Target, thioredoxin from an unclassified Pseudomonas: MPLIPVHGLSDLRELLESTRRQHPSLLLVGSQQWPPCVELQPKIALLATVLPEIRFYAFNVDDYEEDFLHIPLMELFSARQIKYLPSQVLLPCNGEARVISTANVQEIEQELADMH
Starting binder, a small helical protein: HNISEKNKKKATKKIVELFKKEIESKVDPEEAEKYPILLTFLEIKLMASKNSEEMMKVARKFAETLHKMQPKVTKKDAKRLAKEAIDLVKEYE

Predicted structure:
């Protein structure tokens, strides 16, 4: 089960700023240049196969490295408390996005189970 | 100019700390919260570098970016920080 890729800052901003969603969701934020992110991705993909009620998204920061760090992206990440990689953004059906930053899939699974 | 992975990691740690300390000296703690993700990208880019020359380019670009985002880190400060980071890379070559 592939994660749904998020392309572009506009789609990312909409995903993060919405407070009403049809499905509980998780956004995985990472980089293919960073080993903890590379190691986590297949574990999240497996989790997506066993939790079909949850929408799983992926945002790859590598697409924005042309200017070292794309400043509008950095500003969006700062505003949403995305400080480290990998990060997971929990997106409940109703409510604000909540960020966790862990490489531990069991912690992520617990957070998803607690999300309404 | 090759650099071992072990020495790259050591230089990277010192370079990230160099820039972190400069940010902390220039901004209030509340404003400083926007910089951890920027420092994360610095670490990733330095560790992804193939050799010391690439690390030096990353450090120069980061100093320029920091000045643009935070004018309290002046253009003169950015040039000094880039030189200090380059010297750290050379120490570990």
């Amino acid at each position: 089960m592939p994660l749904i890729p998020v392309h572009g800052l506009s789609d990312l901003r909409e995903l993060l700023e919405s407070t009403r969603r049809q499905h509980p969701s998780l956004l995985l934020v990472g980089s293919q240049q960073w080993p903890p992110c590379v190691e986590l991705q297949p574990k999240i993909a497996l989790l997506a196969t066993v939790l079909p009620e949850i929408r799983f998204y992926a945002f790859n920061v590598d697409d924005y490295e042309e200017d070292f760090l794309h400043i509008p992206l950095m500003e969006l990440f700062s505003a949403r408390q995305i400080k480290y990689l990998p990060s997971q953004v929990l997106l409940p059906c109703n409510g604000e996005a909540r960020v966790i930053s862990t490489a531990n899939v069991q912690e992520i699974e617990q957070e998803l189970a607690d999300m309404h | 100019h090759n650099i071992s992975e072990k020495n790259k990691k050591k230089a990277t740690k010192k370079i990230v700390e160099l820039f972190k300390k400069e940010i902390e000296s220039k901004v209030d703690p509340e404003e400083a919260e926007k910089y951890p993700i920027l420092l994360t990208f610095l670490e990733i880019k330095l560790m992804a570098s193939k050799n010391s020359e690439e690390m030096m380019k990353v450090a120069r670009k980061f100093a320029e970016t920091l000045h643009k985002m935070q004018p309290k880190v002046t253009k003169k400060d950015a040039k000094r920080l880039a030189k200090e980071a380059i010297d750290l890379v050379k120490e570990y070559e």

Every structure and every binding effect described here is computed; the effects are plausible, but they are predictions and not measurements.

## L42F

L42 sits on the binder's second helix, where it rests against the target's F68. This swap trades a branched nonpolar side chain for a flat aromatic one, larger but still greasy.

In the L42F variant, the bond with the target is predicted to be about as strong as in the parent sequence, so the parent stays as it was. F42 still meets the target's F68, and the binder's L38 and T65 now reach F68 too. In exchange, K45 loses its salt bridge with the target's E65, and K34 loses a backbone hydrogen bond to S78. A likely reading is that one nonpolar group does much the same job as another here.

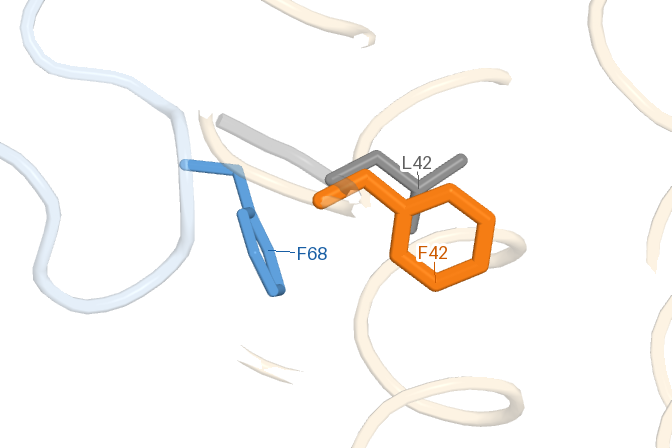
L42F beside the target's F68, with the old side chain in gray, the new one in orange and the target's residue in blue. Here and below, any dashes link polar atoms that lie close in one sampled model; the discussion ignores those that don't recur across predictions.

## I37M with K45E

Two swaps come together on helix 2. I37 nestles among the target's M74, F77, I82, K83 and L85, and its backbone hydrogen-bonds with the backbone of K83. K45 lies against the target's E65 and F68 and forms a salt bridge with E65. One swap replaces a compact branched side chain with a long flexible one; the other turns a positive charge negative.

What is modeled in this case is I37M plus K45E, and the pair appears to impair binding to the target. The parent sequence is kept. M37 holds all the old contacts and adds the target's Y84, but E45 now sits close to E65, a like charge. That repulsion probably contributes, though the design can't separate the two swaps.

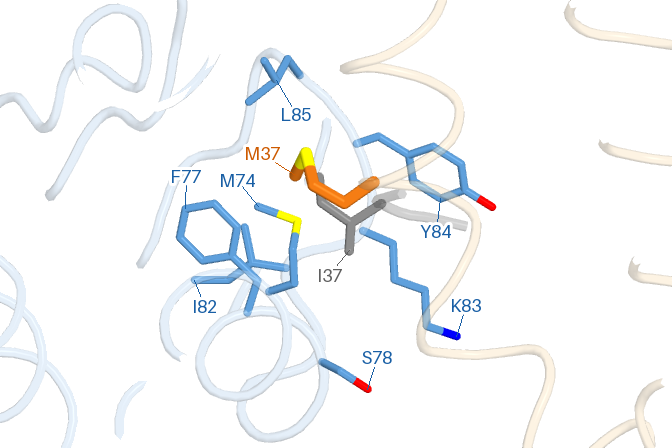
I37M among the target's M74, F77, S78, I82, K83, Y84 and L85.

## I37E

Here position 37 changes alone. The parent's isoleucine has the same nonpolar surroundings as before, chiefly the target's M74, F77, I82 and L85, with K83 alongside. Glutamate brings a negative charge into that setting.

I37E binding outlook: likely strongly negative, by prediction. The swap is dropped. The model doesn't settle on a trustworthy placement for E37, so there are no new contacts to interpret. The probable reason is that a charged group is a poor match for a largely greasy pocket, even with the positive K83 at its edge.

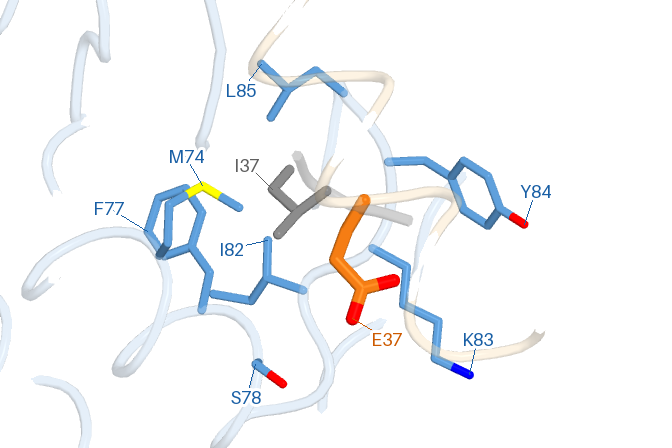
I37E and the target's M74, F77, S78, I82, K83, Y84 and L85.

## I44K

I44, also on helix 2, lies against the target's Q33 and W34. Lysine is longer and carries a positive charge, and the acidic residues D62 and E65 are within its reach on the target.

I44K is expected to weaken binding, and the parent sequence carries on unchanged. On paper K44 looks busy: it touches S31 and W34, hydrogen-bonds to Q33, and forms salt bridges with D62 and E65. Elsewhere, the binder's E33 loses its salt bridge with K83. A longer list of contacts is not the same as a better fit. The new polar contacts may not repay the cost of pulling a charged group out of water and giving up isoleucine's nonpolar surface.

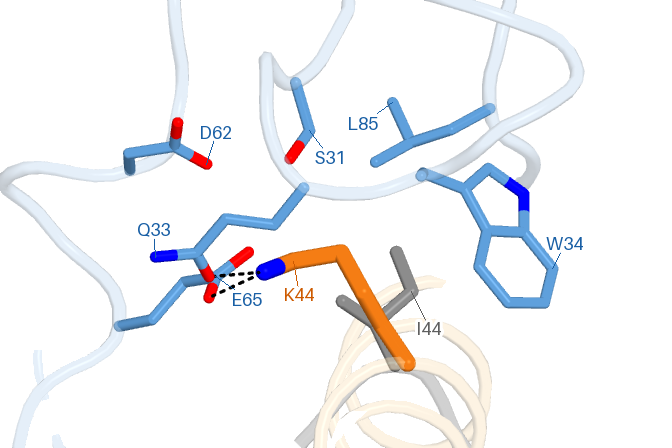
I44K near the target's S31, Q33, W34, D62, E65 and L85.

## I37V

This design returns to position 37 with a gentle change. Valine has the same branched, nonpolar character as isoleucine but is one carbon shorter. The residue it replaces touches the target's M74, F77, I82, K83 and L85.

Put simply, I37V is predicted to make this binder stick to the target less tightly, and the parent sequence remains in place. V37 keeps M74, F77, K83 and the backbone hydrogen bond with K83, but no longer reaches I82 or L85. The smaller side chain probably leaves part of the pocket poorly filled.

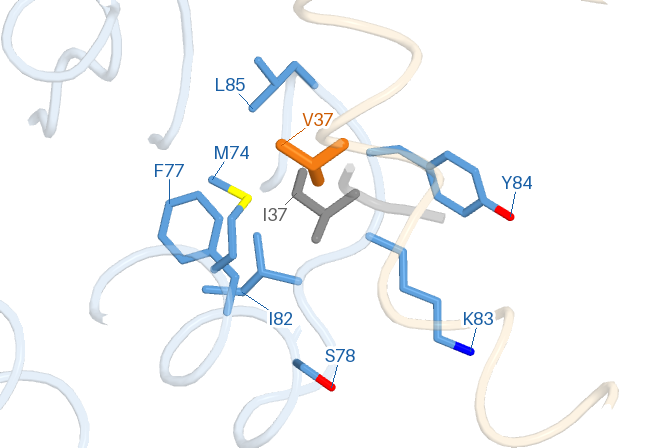
I37V with the target's M74, F77, S78, I82, K83, Y84 and L85.

## E33N

E33 stands near the start of helix 2, where it forms a salt bridge with the target's K83. Asparagine is shorter and uncharged, so it can't make that ionic pair.

In the E33N variant, the bond with the target is modeled as about as strong as in the parent sequence, which is not replaced. N33 makes only glancing contact with the target's S78, Q81 and K83. The salt bridge seems to add little, perhaps because a charge pair exposed to water often gains less than it appears to.

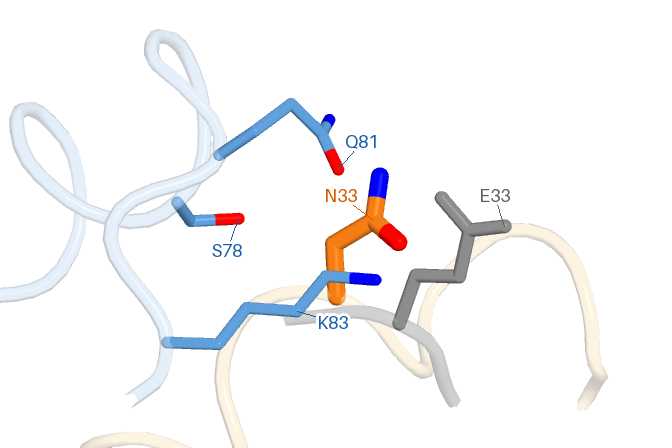
E33N beside the target's S78, Q81 and K83.

## P36D with T40N

Two neighbors on the same face of helix 2 change together. P36 rests against the target's K83 and Y84. T40 touches L85, and its side chain hydrogen-bonds to the backbone of K83. The swaps bring in a negative charge at 36 and a longer polar side chain at 40.

What is modeled in this case is P36D plus T40N, and the pair appears to enhance binding to the target by a large margin. Both swaps are carried forward into a new parent sequence. D36 stays against K83 and Y84, while N40 moves onto Y84 and hydrogen-bonds to the backbone of L85. The binder's I44 now touches L85 as well. A negative charge beside the positive K83 is a plausible help, but nothing here shows how the gain divides between the two.

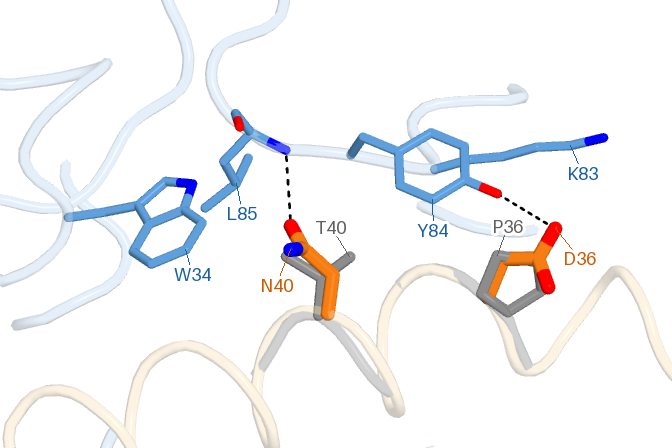
P36D and T40N with the target's W34, K83, Y84 and L85.

## I37V with K45E

Against the new parent sequence, valine returns at 37, this time with the charge reversal at 45. I37 still fits among M74, F77, I82, K83 and L85 of the target, and K45 still pairs with E65.

I37V plus K45E binding outlook: likely strongly negative, again as a prediction. Neither swap is kept. V37 loses touch with the target's M74 and L85, and E45 faces the like charge of E65. Lost nonpolar contact and charge repulsion both point the same way, though their shares can't be told apart.

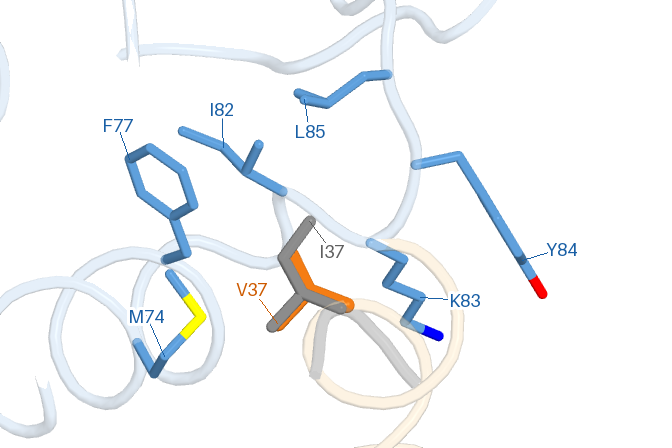
I37V near the target's M74, F77, I82, K83, Y84 and L85.

## K34F

K34 meets the target through its backbone, which hydrogen-bonds to S78. The swap therefore leaves that link possible while replacing a long, positively charged side chain with an aromatic ring.

K34F is expected to weaken binding, and the parent sequence stands. The backbone hydrogen bond to S78 survives, and F34 lies against the target's E75 and S78. Farther along the helix, the binder's M47 loses its contact with W34. The ring finds polar company here, and lysine's positive charge, a natural match for the acidic E75, is gone; that may be the cost.

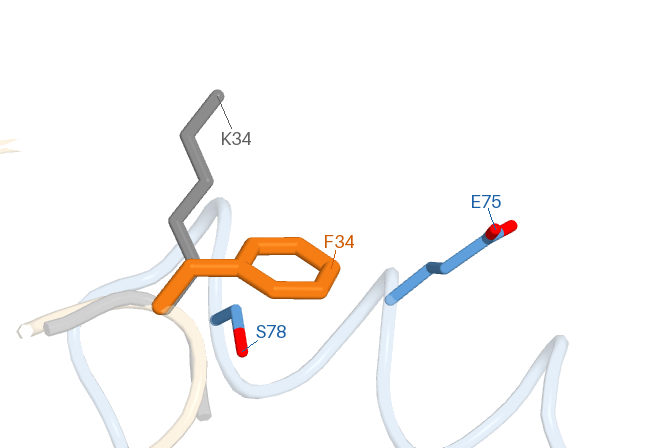
K34F beside the target's E75 and S78.

## I44Q

In the current parent sequence, I44 touches the target's Q33, W34 and L85. Glutamine is uncharged but polar, and lacks isoleucine's branched, greasy shape.

Put simply, I44Q is predicted to make this binder stick to the target much less tightly. It is set aside. Q44 keeps only W34. The backbone hydrogen bonds from K34 to S78 and from I37 to K83 also disappear, so the effect spreads along the helix. Polarity is the likely problem, since glutamine offers W34 and L85 less nonpolar surface.

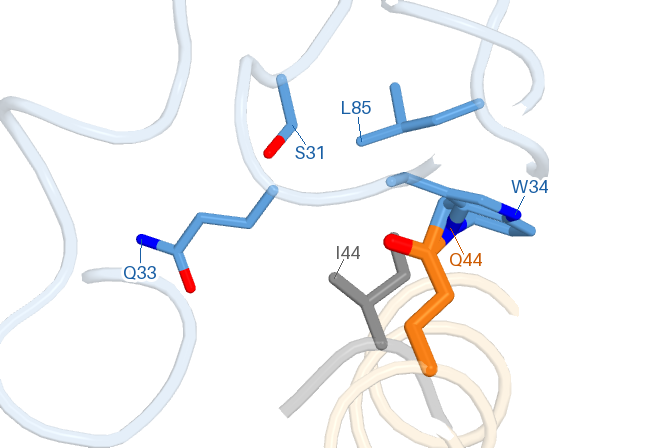
I44Q with the target's S31, Q33, W34 and L85.

## K34H

Position 34 is tried again, now with histidine, a smaller ring that is polar and only partly charged at neutral pH. As before, the parent's K34 has a backbone hydrogen bond to the target's S78.

In the K34H variant, the bond with the target is predicted to be weaker than in the parent sequence, which stays. The hydrogen bond to S78 is intact, so the listed contacts don't explain the drop. Loss of lysine's full positive charge is one possibility, and it would fit the phenylalanine result too.

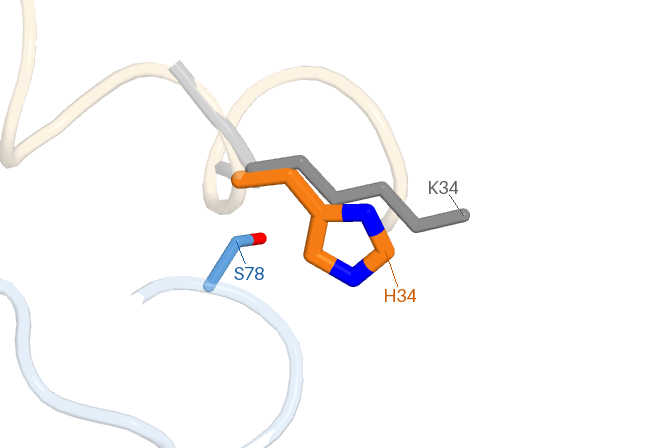
K34H and the target's S78.

## F41L with I44G

Both residues sit on the binding face of helix 2. F41 reaches the target's V61, L69, M74 and L85; I44 covers Q33, W34 and L85. The swaps shrink the first side chain and remove the second entirely.

What is modeled in this case is F41L plus I44G, and the pair appears to impair binding to the target severely. The parent sequence is unchanged. Neither new residue is placed with any confidence. The likely cause is lost nonpolar bulk, with glycine's tendency to loosen helices a further risk, but the two swaps can't be judged separately.

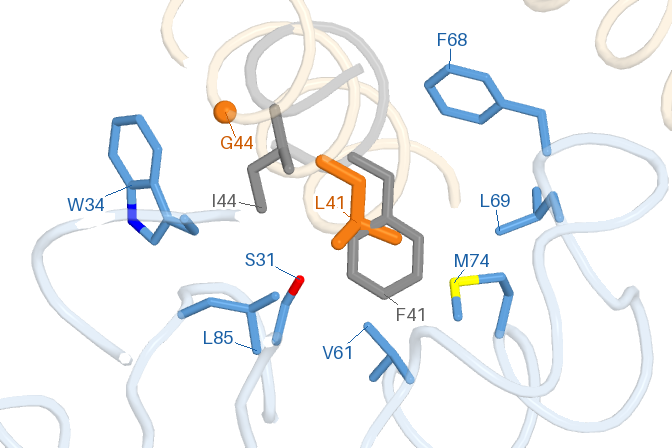
F41L and I44G near the target's S31, W34, V61, F68, L69, M74 and L85.

## E43D

E43 lies against the target's W34. Aspartate keeps the negative charge and is just one carbon shorter, so this swap tests reach more than chemistry.

E43D binding outlook: likely strongly negative, as computed. The parent sequence goes on without it. D43 has only a faint contact with W34. Since the charge is the same, the shorter reach is the most natural explanation, although the size of the predicted loss is surprising for so small a change.

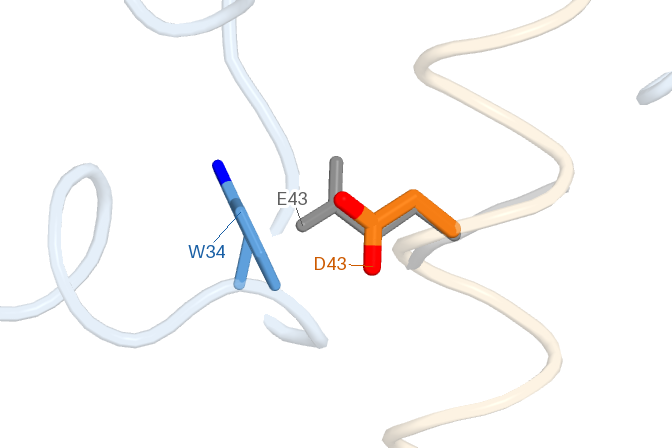
E43D beside the target's W34.

## I44F with K61V

I44 again holds the target's Q33, W34 and L85. K61, on helix 3, touches D67 and F68 and forms a salt bridge with D67. One swap enlarges a nonpolar side chain; the other removes a charge.

I44F plus K61V is expected to weaken binding greatly, and neither swap is adopted. F44 keeps Q33 and W34 but loses L85, while V61 still touches D67 and F68 without the salt bridge. The backbone hydrogen bond between I37 and K83 is lost as well. A bulkier ring at 44 and a missing charge at 61 may both hurt; the design doesn't say which matters more.

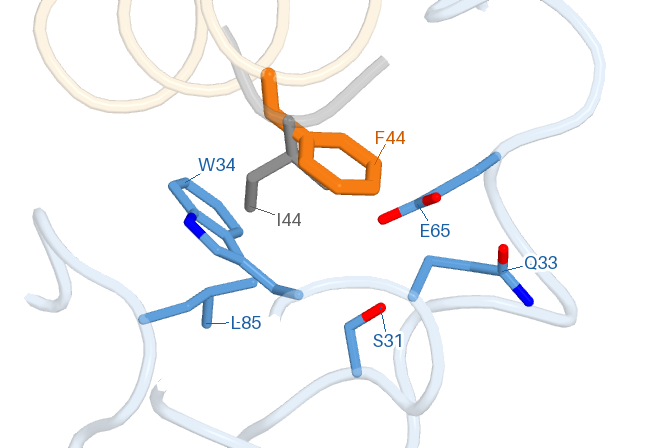
I44F with the target's S31, Q33, W34, E65 and L85.

## K34H with I44L

Histidine at 34 now comes with leucine at 44. Leucine has the same number of carbons as isoleucine, but branches one position farther out. The parent's residues are the familiar ones: K34 bonded through its backbone to S78, and I44 against Q33, W34 and L85.

Put simply, K34H plus I44L is predicted to make this binder stick to the target far less tightly. The parent sequence is retained. L44 touches only W34, and H34 rests against S78 without the backbone hydrogen bond. N40 also loses its bond to the backbone of L85. The different branching at 44 may spoil the fit, but K34H is already predicted to be harmful alone, so the blame is shared.

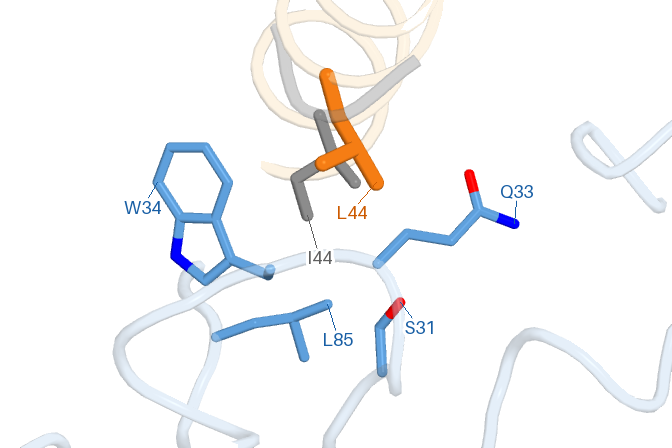
I44L near the target's S31, Q33, W34 and L85.

## L38F

L38, on helix 2, rests against the target's L69. Phenylalanine keeps the position nonpolar while adding size and an aromatic ring.

In the L38F variant, the bond with the target is predicted to be much stronger than in the parent sequence, and the swap is carried forward. F38 turns from L69 to the target's M74. Around it, F41 and I44 both pick up F68, and I37 gains Y84, while K45 gives up its salt bridge with E65. The larger nonpolar surface probably suits this greasy stretch of the target.

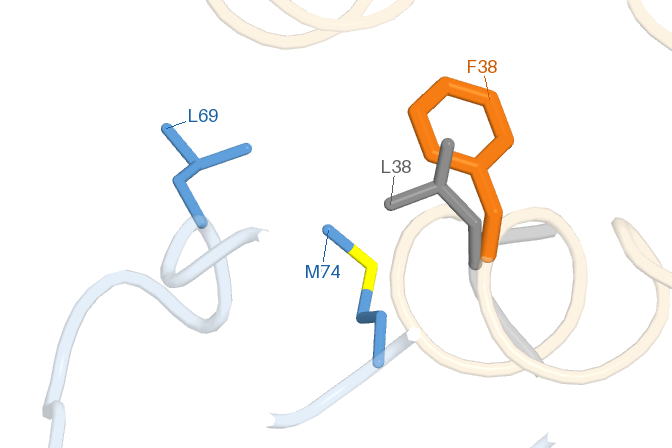
L38F with the target's L69 and M74.

## I37W

In the updated parent sequence, I37 touches the target's M74, F77, K83 and Y84. Tryptophan is nonpolar over most of its surface, but far larger.

What is modeled in this case is I37W, and it appears to impair binding to the target badly. The swap is not kept. W37 holds M74, F77 and K83 but loses Y84, and the binder's F41 and I44 lose M74 and F68 respectively. New salt bridges, D36 with K83 and K45 with E65, don't rescue it. The side chain is probably too big for the space isoleucine fills.

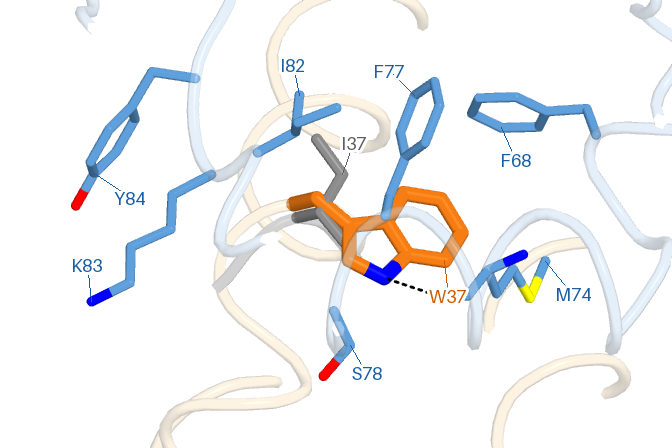
I37W among the target's F68, M74, F77, S78, I82, K83 and Y84.

## I44Q with F62A

Glutamine comes back at 44, where isoleucine now touches the target's Q33, W34, F68 and L85. With it, F62 on helix 3, which lies against L69, is cut down to alanine.

I44Q plus F62A binding outlook: likely strongly negative, by prediction. The parent sequence stays as it is. Q44 keeps only W34, and A62 touches F68 instead of L69. K45 also loses hydrogen bonds to Q33 and to the backbone of E66. Both swaps remove nonpolar surface, which likely hurts, and I44Q is predicted to be damaging by itself.

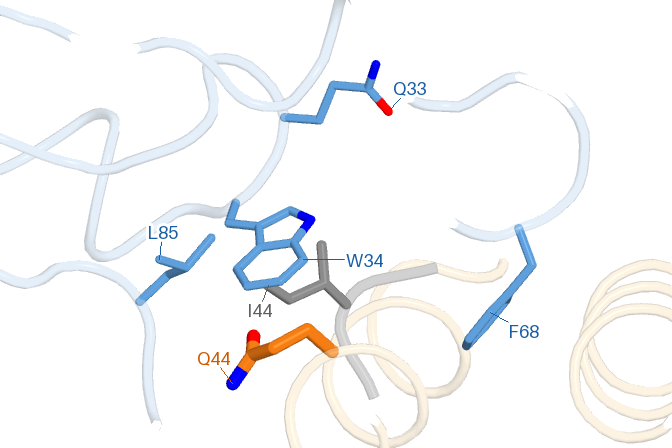
I44Q with the target's Q33, W34, F68 and L85.

The best design overall is the starting binder with P36D, T40N and L38F, predicted to bind far more strongly than the start: HNISEKNKKKATKKIVELFKKEIESKVDPEEAEKYDIFLNFLEIKLMASKNSEEMMKVARKFAETLHKMQPKVTKKDAKRLAKEAIDLVKEYE

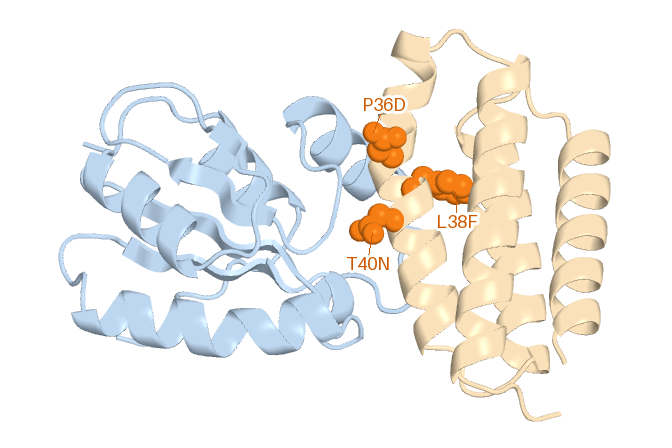
The whole final complex, with the target in pale blue, the binder in pale orange, and the changed side chains D36, F38 and N40 as orange spheres.

## What this target wants from a binder

The predictions favor a helix that lays a nonpolar stripe along the target's W34, F68, L69, M74, F77 and L85. Positions 37 and 44 are the strictest. Both favor isoleucine: at 37, valine seems too small, tryptophan too large and glutamate wrongly charged; at 44, lysine and glutamine are each predicted to hurt alone, while phenylalanine, leucine and glycine fail only in company. Position 38 favors a large aromatic, and 41 probably wants to keep its phenylalanine, though its one replacement came with another swap.

At the edges, the predictions favor aspartate at 36 and asparagine at 40 as a pair, near K83, Y84 and L85. Lysine is preferred at 34, and glutamate's full length at 43. Positions 33 and 42 look tolerant of the single swap tried at each. A negative charge at 45, near E65, is best avoided, though it was only seen alongside changes at 37. Keeping K61 and F62 is the cautious choice, since their losses were never tested alone.

The broader lesson is to value fit over contact count: new salt bridges and hydrogen bonds did not make up for a poorly matched side chain in the nonpolar stripe.